# Reading a minibinder's interface with HigA, swap by swap

The starting design is a helical minibinder of 69 residues, modelled against killer suppression protein HigA from Planctomycetia. The target sequence may represent just one domain of that protein.

Target: MLIGYASTKLEKVCTKRKETLKALSQESAEVLPRRLEDLEAFNNLGQIPIRQTPLHFHPLREDRSGEYVIKLKGGDGIVFRPTGDFETSEDGAPILASVTKIEVVLVGNYHSND

Starting binder: MSIVEMILEDIRQQPDASPELVEEAERLLKEIEKNPGDEELIRRFLALIGDQPKKFRRVVRIYLEAFAQ

The two are predicted to dock like this:
Amino acid sequence: MLIGYASTKLEKVCTKRKETLKALSQESAEVLPRRLEDLEAFNNLGQIPIRQTPLHFHPLREDRSGEYVIKLKGGDGIVFRPTGDFETSEDGAPILASVTKIEVVLVGNYHSND
Amino acid sequence: MSIVEMILEDIRQQPDASPELVEEAERLLKEIEKNPGDEELIRRFLALIGDQPKKFRRVVRIYLEAFAQ
């Protein structure tokens, strides 16, 4: 999938090791590049198993409804949302197999969600 | 759909996947299910698909981590 970033600051955190180490624990900072590569390797969100792999890919709820996460370390995650042209069901939920572009919106502790 | 079924379906969709590749993949995946955490079986499966594109092999490796301890 194609990966965008919600801000220039967030892009620097995800792509510049010095910025990653400032923003995250060392454990999460070391796995972050690999997790981004994992997301890039999938063709669409429908290809990612929900909760079944160490990625622990799942939808978020409440104030982050419509966002998704994969795990880093120590309760940290990569939170992202569908972007680009994708299909929705009648209730407005994304058809995950149609999602080929995502935007990272938070990297770190996403504490108030599941 | 199970992880085994997801892996096999993804292999079948590869443009150069032979029926023989699919059959051997199915046999190895059955052995992997019986012996989760057997690193030799995982390594043999990754070798079986070694001629496939790097992105595809990475997706399969992520799926196989569902069997890792």

The binder meets the target with its first and fourth helices. On helix 4, Arg58 forms salt bridges with the target's Glu37 and Asp38 and a hydrogen bond to the backbone of Arg34. Nearby, the binder's Lys55, Val59, Ile62, Tyr63 and Glu65 spread over a largely nonpolar surface that includes the target's Ala41, Phe42, Pro49, Pro54 and Leu55. From helix 1, Ile3 and Met6 reach the target's Pro49.

All structures and binding changes here come from computer prediction, with nothing measured in a lab. Each mutant makes a swap in the binder and is compared with the running best, initially the starting design.

## Lys55→Pro

The Lys55→Pro mutant is predicted to bind about as well as the running best. This helix 4 position trades the target's Ala41 for Gln47, and the binder's Lys54 takes over at Ala41. The binder's Arg58 gains a contact with Phe42, but helix 1 loses its hold on Pro49 and Gln52. Gains and losses may cancel, and the swap is not kept.

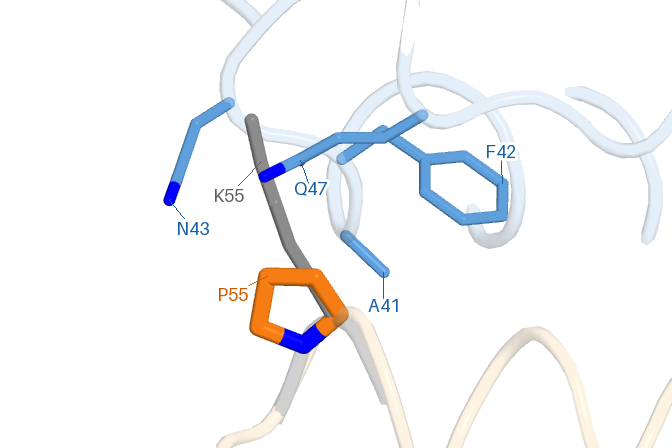
Lys55→Pro near the target's Ala41, Phe42, Asn43 and Gln47, with the old binder laid onto the new pose, the old side chain gray, the new one orange and target residues blue. These views use one predicted model apiece and draw its polar contacts as dashes; a bond that most other predictions lack is treated as absent in the text.

## Glu65→Tyr

The computed affinity of Glu65→Tyr comes out behind the running best. Both side chains rest against the target's Pro54 from helix 4. Aromatic rings often pair well with proline, but this one finds no additional partner, and the contacts do not explain the decline.

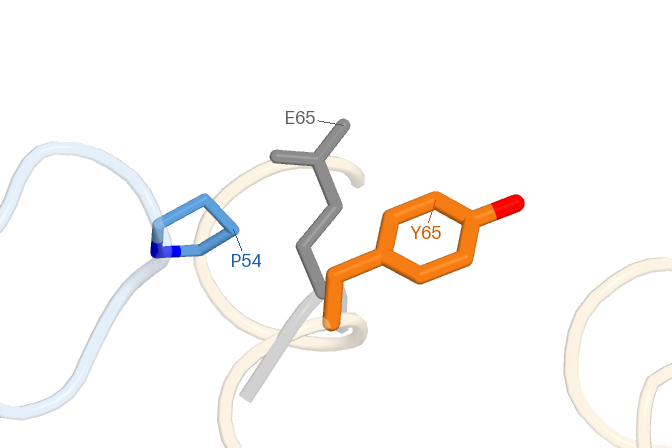
Glu65→Tyr beside the target's Pro54.

## Arg58→Met

In the model, the binder with Arg58→Met underperforms the running best by a wide margin. Methionine has length but no charge, so it cannot pair with the target's Glu37 and Asp38 or donate a hydrogen bond to the Arg34 backbone. The mutant cannot be placed reliably, which suggests that this polar network helps anchor the binder.

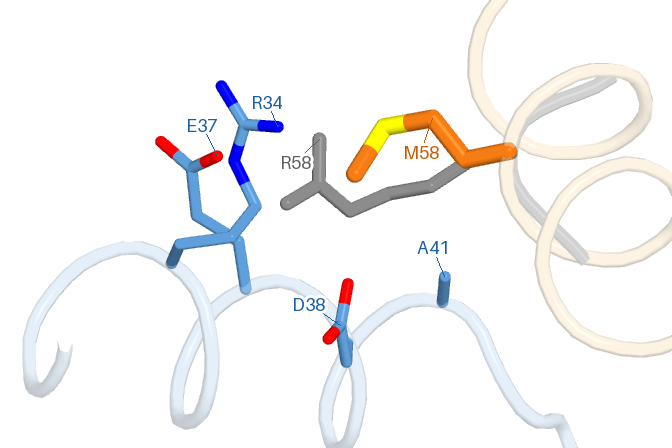
Arg58→Met with the target's Arg34, Glu37, Asp38 and Ala41.

## Glu65→Arg

Glu65→Arg is predicted to leave the binder about as able to bind as before. Arginine keeps the contact with the target's Pro54, though it brings a positive charge near the target's Arg35. Since reversing the charge matters little and tyrosine does worse, a long, flexible side chain may be what suits this spot. Glu65 stays.

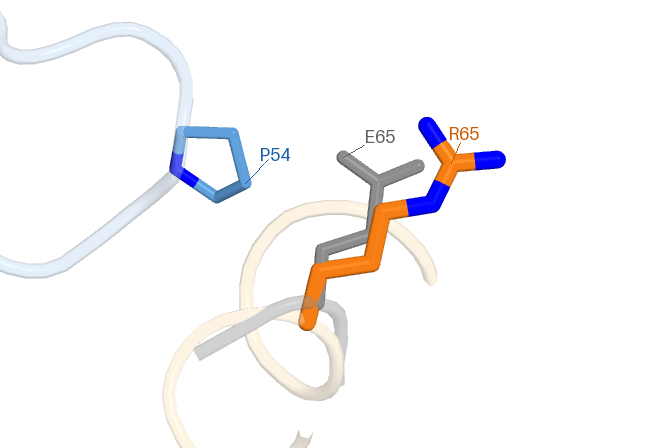
Glu65→Arg next to the target's Pro54.

## Val59→Phe

The predicted affinity of Val59→Phe falls far behind the running best. Valine sits against the target's Ala41 and Phe42, in the middle of helix 4's binding face. With phenylalanine, no dependable binding arrangement emerges. The ring is probably too large for the space and keeps the surfaces from closing.

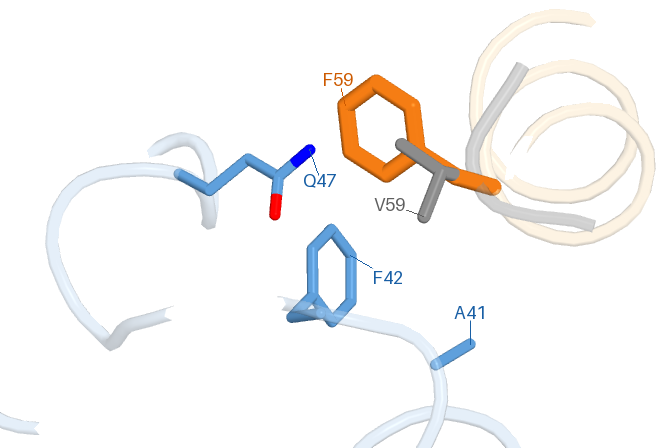
Val59→Phe laid onto the earlier design's pose, with the target's Ala41, Phe42 and Gln47.

## Ile62→Val

The binder with Ile62→Val roughly matches the running best in the prediction. Isoleucine reaches from helix 4 to the target's Asp38, Phe42, Thr53 and Leu55. Valine, one carbon smaller, keeps all but Thr53, while the binder's Arg61 comes near the like-charged Arg34 of the target. Neither change seems costly, but with no gain Ile62 remains.

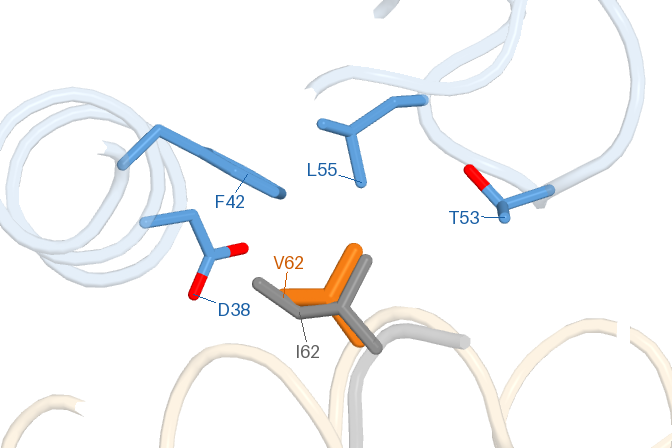
Ile62→Val among the target's Asp38, Phe42, Thr53 and Leu55.

## Tyr63→Arg

Tyr63→Arg is expected to weaken binding. Tyrosine does two jobs on helix 4, lying against the target's Phe42 and Pro49 and hydrogen bonding to the backbone of Gln47. Arginine can donate hydrogen bonds too, but it is probably a poor substitute for an aromatic ring on this nonpolar patch. The mutant's placement is too uncertain to read new contacts from.

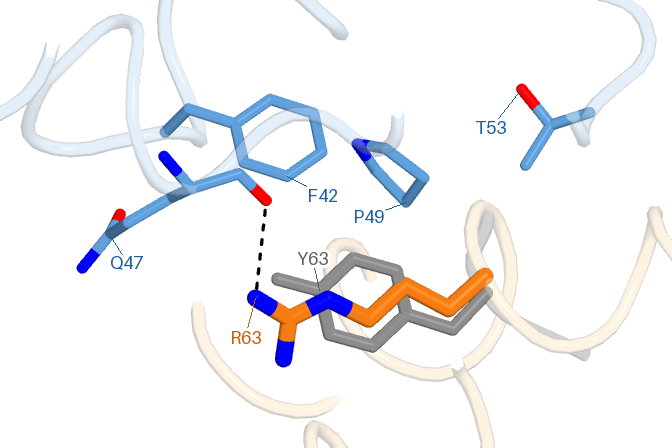
Tyr63→Arg with the target's Phe42, Gln47, Pro49 and Thr53.

## Ile62→Leu

Set against the running best, Ile62→Leu comes out behind in modelled affinity. Where isoleucine fits beside the target's Phe42 and Leu55, leucine yields no trustworthy pose despite being the same size. Shape is the likely difference: isoleucine and the tolerated valine both branch at the first side-chain carbon, whereas leucine branches one carbon farther out.

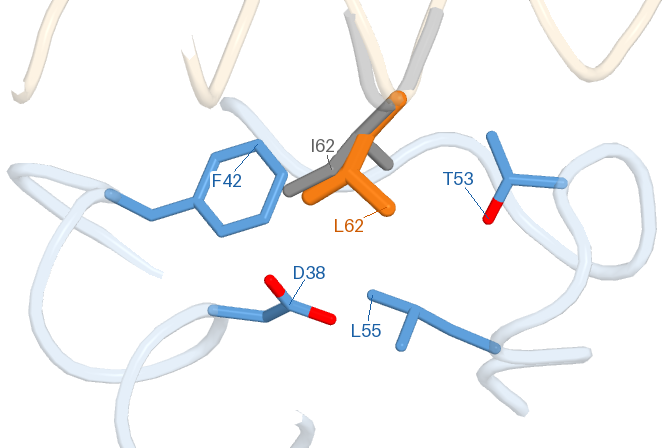
Ile62→Leu among the target's Asp38, Phe42, Thr53 and Leu55.

## Met6→Phe

The binder with Met6→Phe is predicted to outbind the running best by a wide margin. From helix 1, methionine touches only the target's Pro49, while phenylalanine covers Gln47, Ile48 and Pro49. Other contacts appear as well: the binder's Met1 makes a backbone hydrogen bond to Gln52, Asp10 meets Gln47, and Gln69 reaches Pro54.

A broad, rigid ring seems to fit this target loop better than a thin, flexible chain, and may settle the rest of helix 1 against it. This mutant becomes the running best.

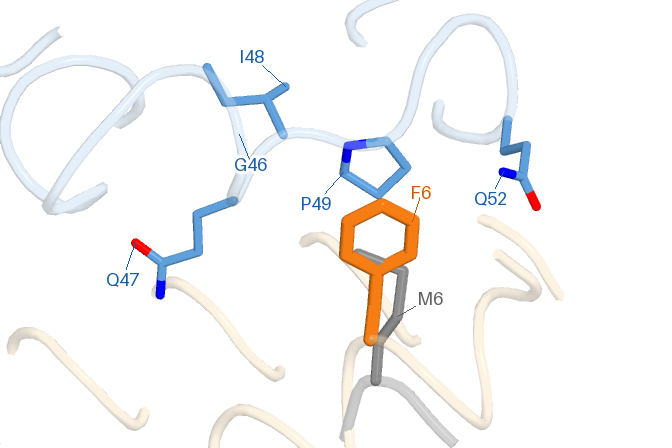
Met6→Phe along the target's Gly46, Gln47, Ile48, Pro49 and Gln52.

## Val59→Ala

Val59→Ala is predicted to leave the binder much less able to bind than the Phe6 design. Alanine still touches the target's Phe42 but no longer reaches Ala41. With phenylalanine also faring badly, the position looks closely sized, with valine filling a space that a ring would crowd and a methyl group leaves partly empty.

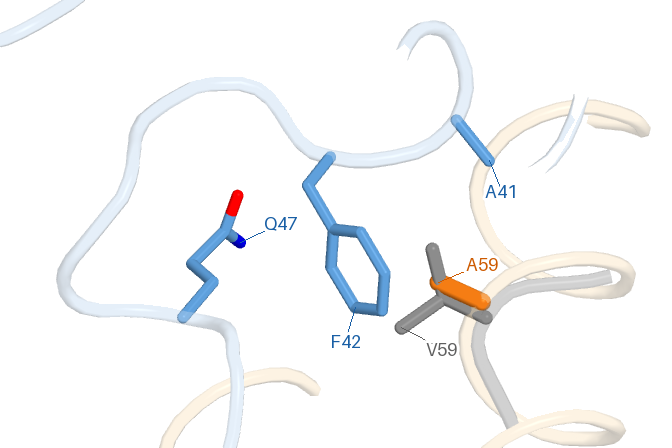
Val59→Ala with the target's Ala41, Phe42 and Gln47.

## Glu9→Asp

The computed affinity of Glu9→Asp comes out about even with the running best. Neither residue makes a lasting contact with the target from this spot on helix 1. Shortening the side chain while keeping its charge apparently leaves the interface alone, and Glu9 is retained.

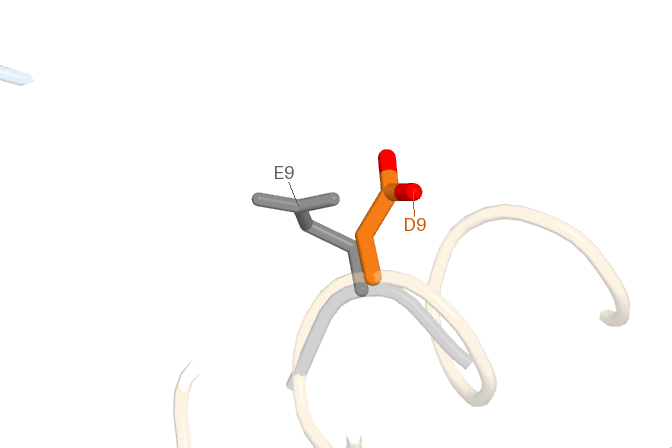
Glu9→Asp, with no target residue near enough to draw.

## Tyr63→Asn

The binder with Tyr63→Asn falls far short of the running best in the model. Asparagine keeps the contact with the target's Pro49 but loses Phe42 and the hydrogen bond to Gln47. The binder's Gln69 also leaves Pro54. Together with the arginine result, this suggests that hydrogen bonding groups are not enough without the ring's reach and flat surface.

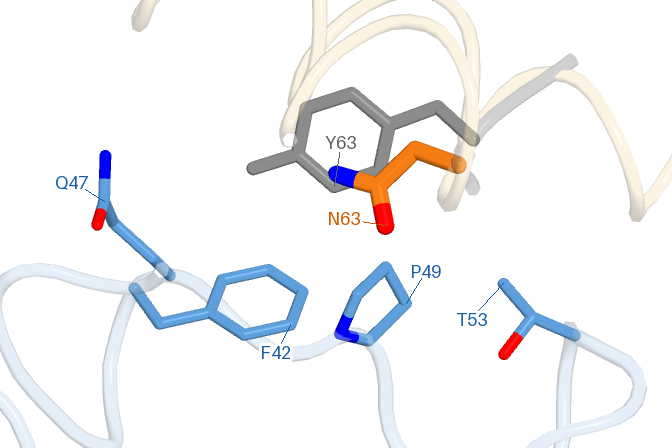
Tyr63→Asn with the target's Phe42, Gln47, Pro49 and Thr53.

## Ile3→Pro

Ile3→Pro is expected to weaken binding sharply. Isoleucine lies against the target's Pro49 and Gln52, and with proline the binder's position becomes uncertain. Proline has less reach and restricts the backbone, so it could remove those contacts, alter the start of helix 1, or both.

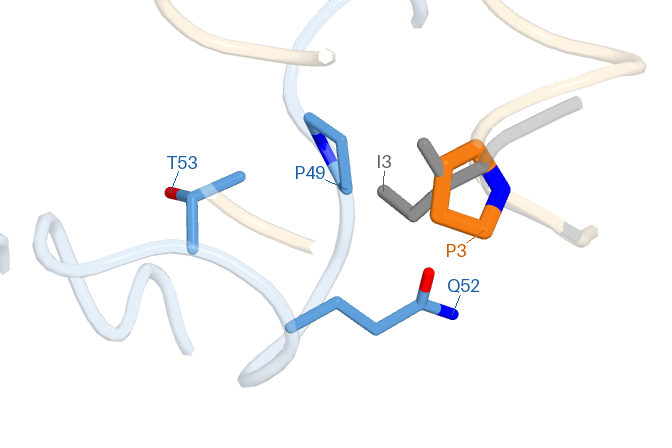
Ile3→Pro near the target's Pro49, Gln52 and Thr53.

## Ala68→Leu

The predicted affinity of Ala68→Leu comes out ahead of the running best. Neither alanine nor leucine has a steady contact with the target from the end of helix 4, so the contacts do not explain the gain. Leucine might help the binder's own packing, though that is a guess. The running best now carries Met6→Phe + Ala68→Leu.

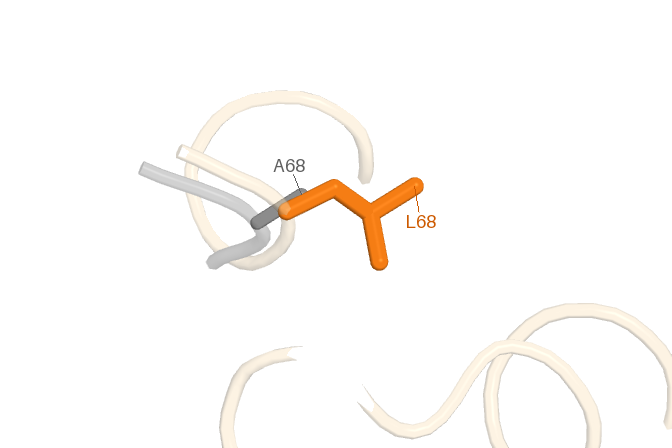
Ala68→Leu, with no target residue close enough to show.

## Val59→Ala with Leu68 in place

On this background, the binder with Val59→Ala is predicted to underperform the running best badly. The target's Ala41 is again out of reach, leaving only Phe42. This time the binder's Arg58 also loses its hydrogen bond to the target's Arg34 backbone, hinting that valine's fit helps position its neighbor.

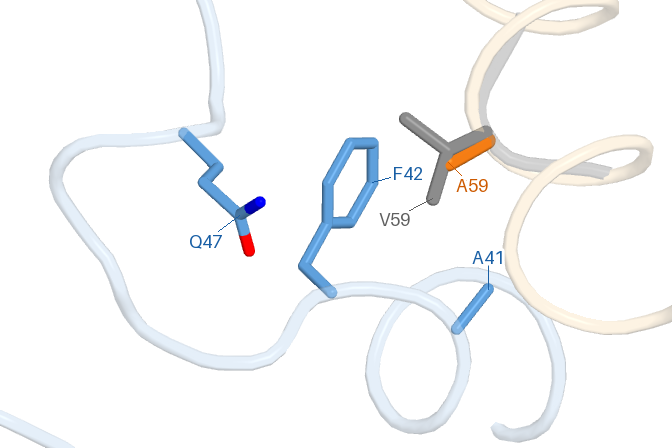
Val59→Ala beside the target's Ala41, Phe42 and Gln47.

## Glu9→Asp with Leu68 in place

Glu9→Asp is predicted to leave this binder just about as able to bind. As before, neither acidic side chain engages the target consistently, which probably explains why their length matters so little. The swap is not carried forward.

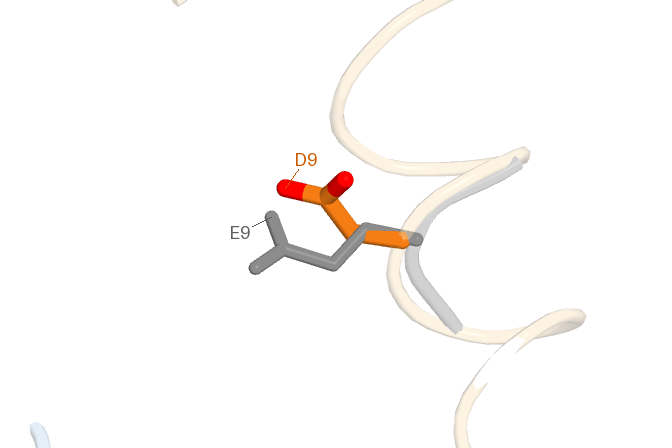
Glu9→Asp, shown without target residues because none is close enough.

## Gly50→Lys

Gly50→Lys comes out roughly level with the running best in computed affinity. The position lies in a binder loop and has no stable target contact before or after the swap. The added bulk and positive charge appear to be tolerated without contributing anything, so Gly50 stays.

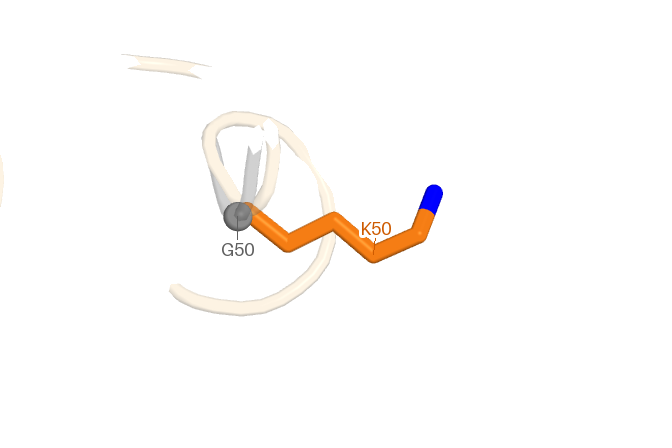
Gly50→Lys, with no target residue within drawing distance.

## Tyr63→Asn with Leu68 in place

The binder with Tyr63→Asn trails the running best by a long way in the prediction. Of tyrosine's partners on the target, Phe42 and Gln47 are lost and only Pro49 remains. The binder's Ile62 also slips away from Thr53, so removing the ring may loosen the adjacent packing too.

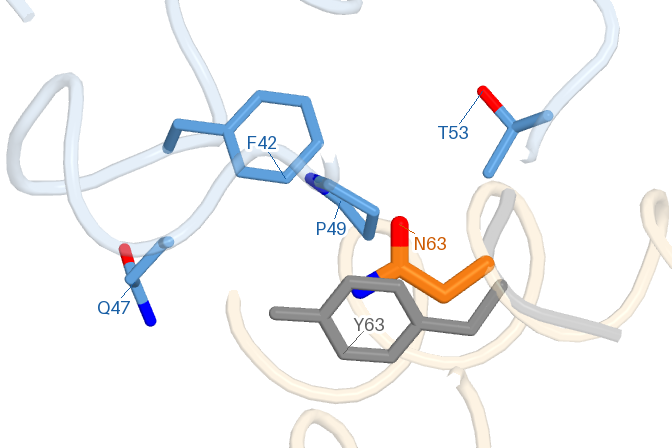
Tyr63→Asn near the target's Phe42, Gln47, Pro49 and Thr53.

## Ser2→Tyr

Ser2→Tyr is expected to leave the binder much less able to bind. Both residues only graze the target's Gln52, but in the mutant the binder's Phe6 loses contact with Ile48. Serine just ahead of a helix often caps it by hydrogen bonding to the exposed backbone. Losing such a cap could shift helix 1, although the contacts alone do not establish that.

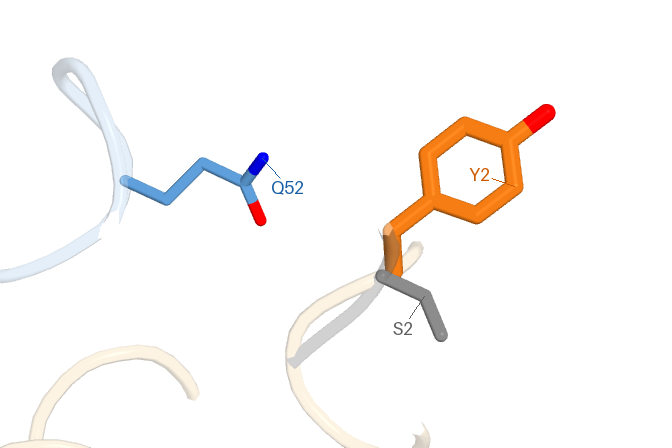
Ser2→Tyr beside the target's Gln52.

## The resulting design

The best design overall is Met6→Phe + Ala68→Leu. It is predicted to bind far better than the starting design, and its interface is modelled with confidence.

Final binder: MSIVEFILEDIRQQPDASPELVEEAERLLKEIEKNPGDEELIRRFLALIGDQPKKFRRVVRIYLEAFLQ

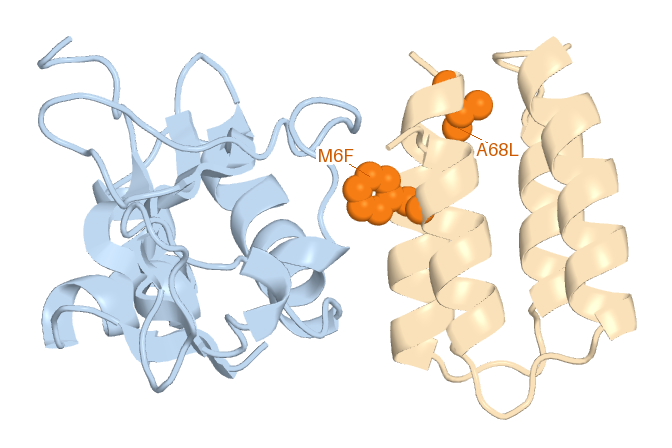
The whole final complex, with the target pale blue, the binder pale orange and the side chains that differ from the start as orange spheres.

## What this target wants from a binder

The predictions favor a binder that pairs a charged anchor with closely fitted nonpolar side chains. The anchor is Arg58, whose positive charge meets the target's Glu37 and Asp38 while it hydrogen bonds to the Arg34 backbone. Around the target's Phe42, size and shape both appear to count: valine at binder position 59, isoleucine or valine at 62, and tyrosine at 63, which also reaches Pro49 and the Gln47 backbone.

On helix 1, the predictions favor Phe6 across the target's Gln47, Ile48 and Pro49, with Ile3 beside it and serine kept at position 2. The binder's Met1 and Asp10 add hydrogen bonds to Gln52 and Gln47, though neither is tested by a swap. Leu68 is also preferred, for reasons the interface does not reveal. Binder positions 9, 50 and 55 tolerate the swaps tried, and 65 accepts either glutamate or arginine.

The changes the predictions argue against are removing the charge at 58, enlarging or shrinking 59, using leucine at 62, and trading the ring at 63 for a polar chain. They also disfavor proline at 3 and tyrosine at 2 or 65. An added aromatic ring is predicted to help only at position 6, where it finds more of the target to lie against.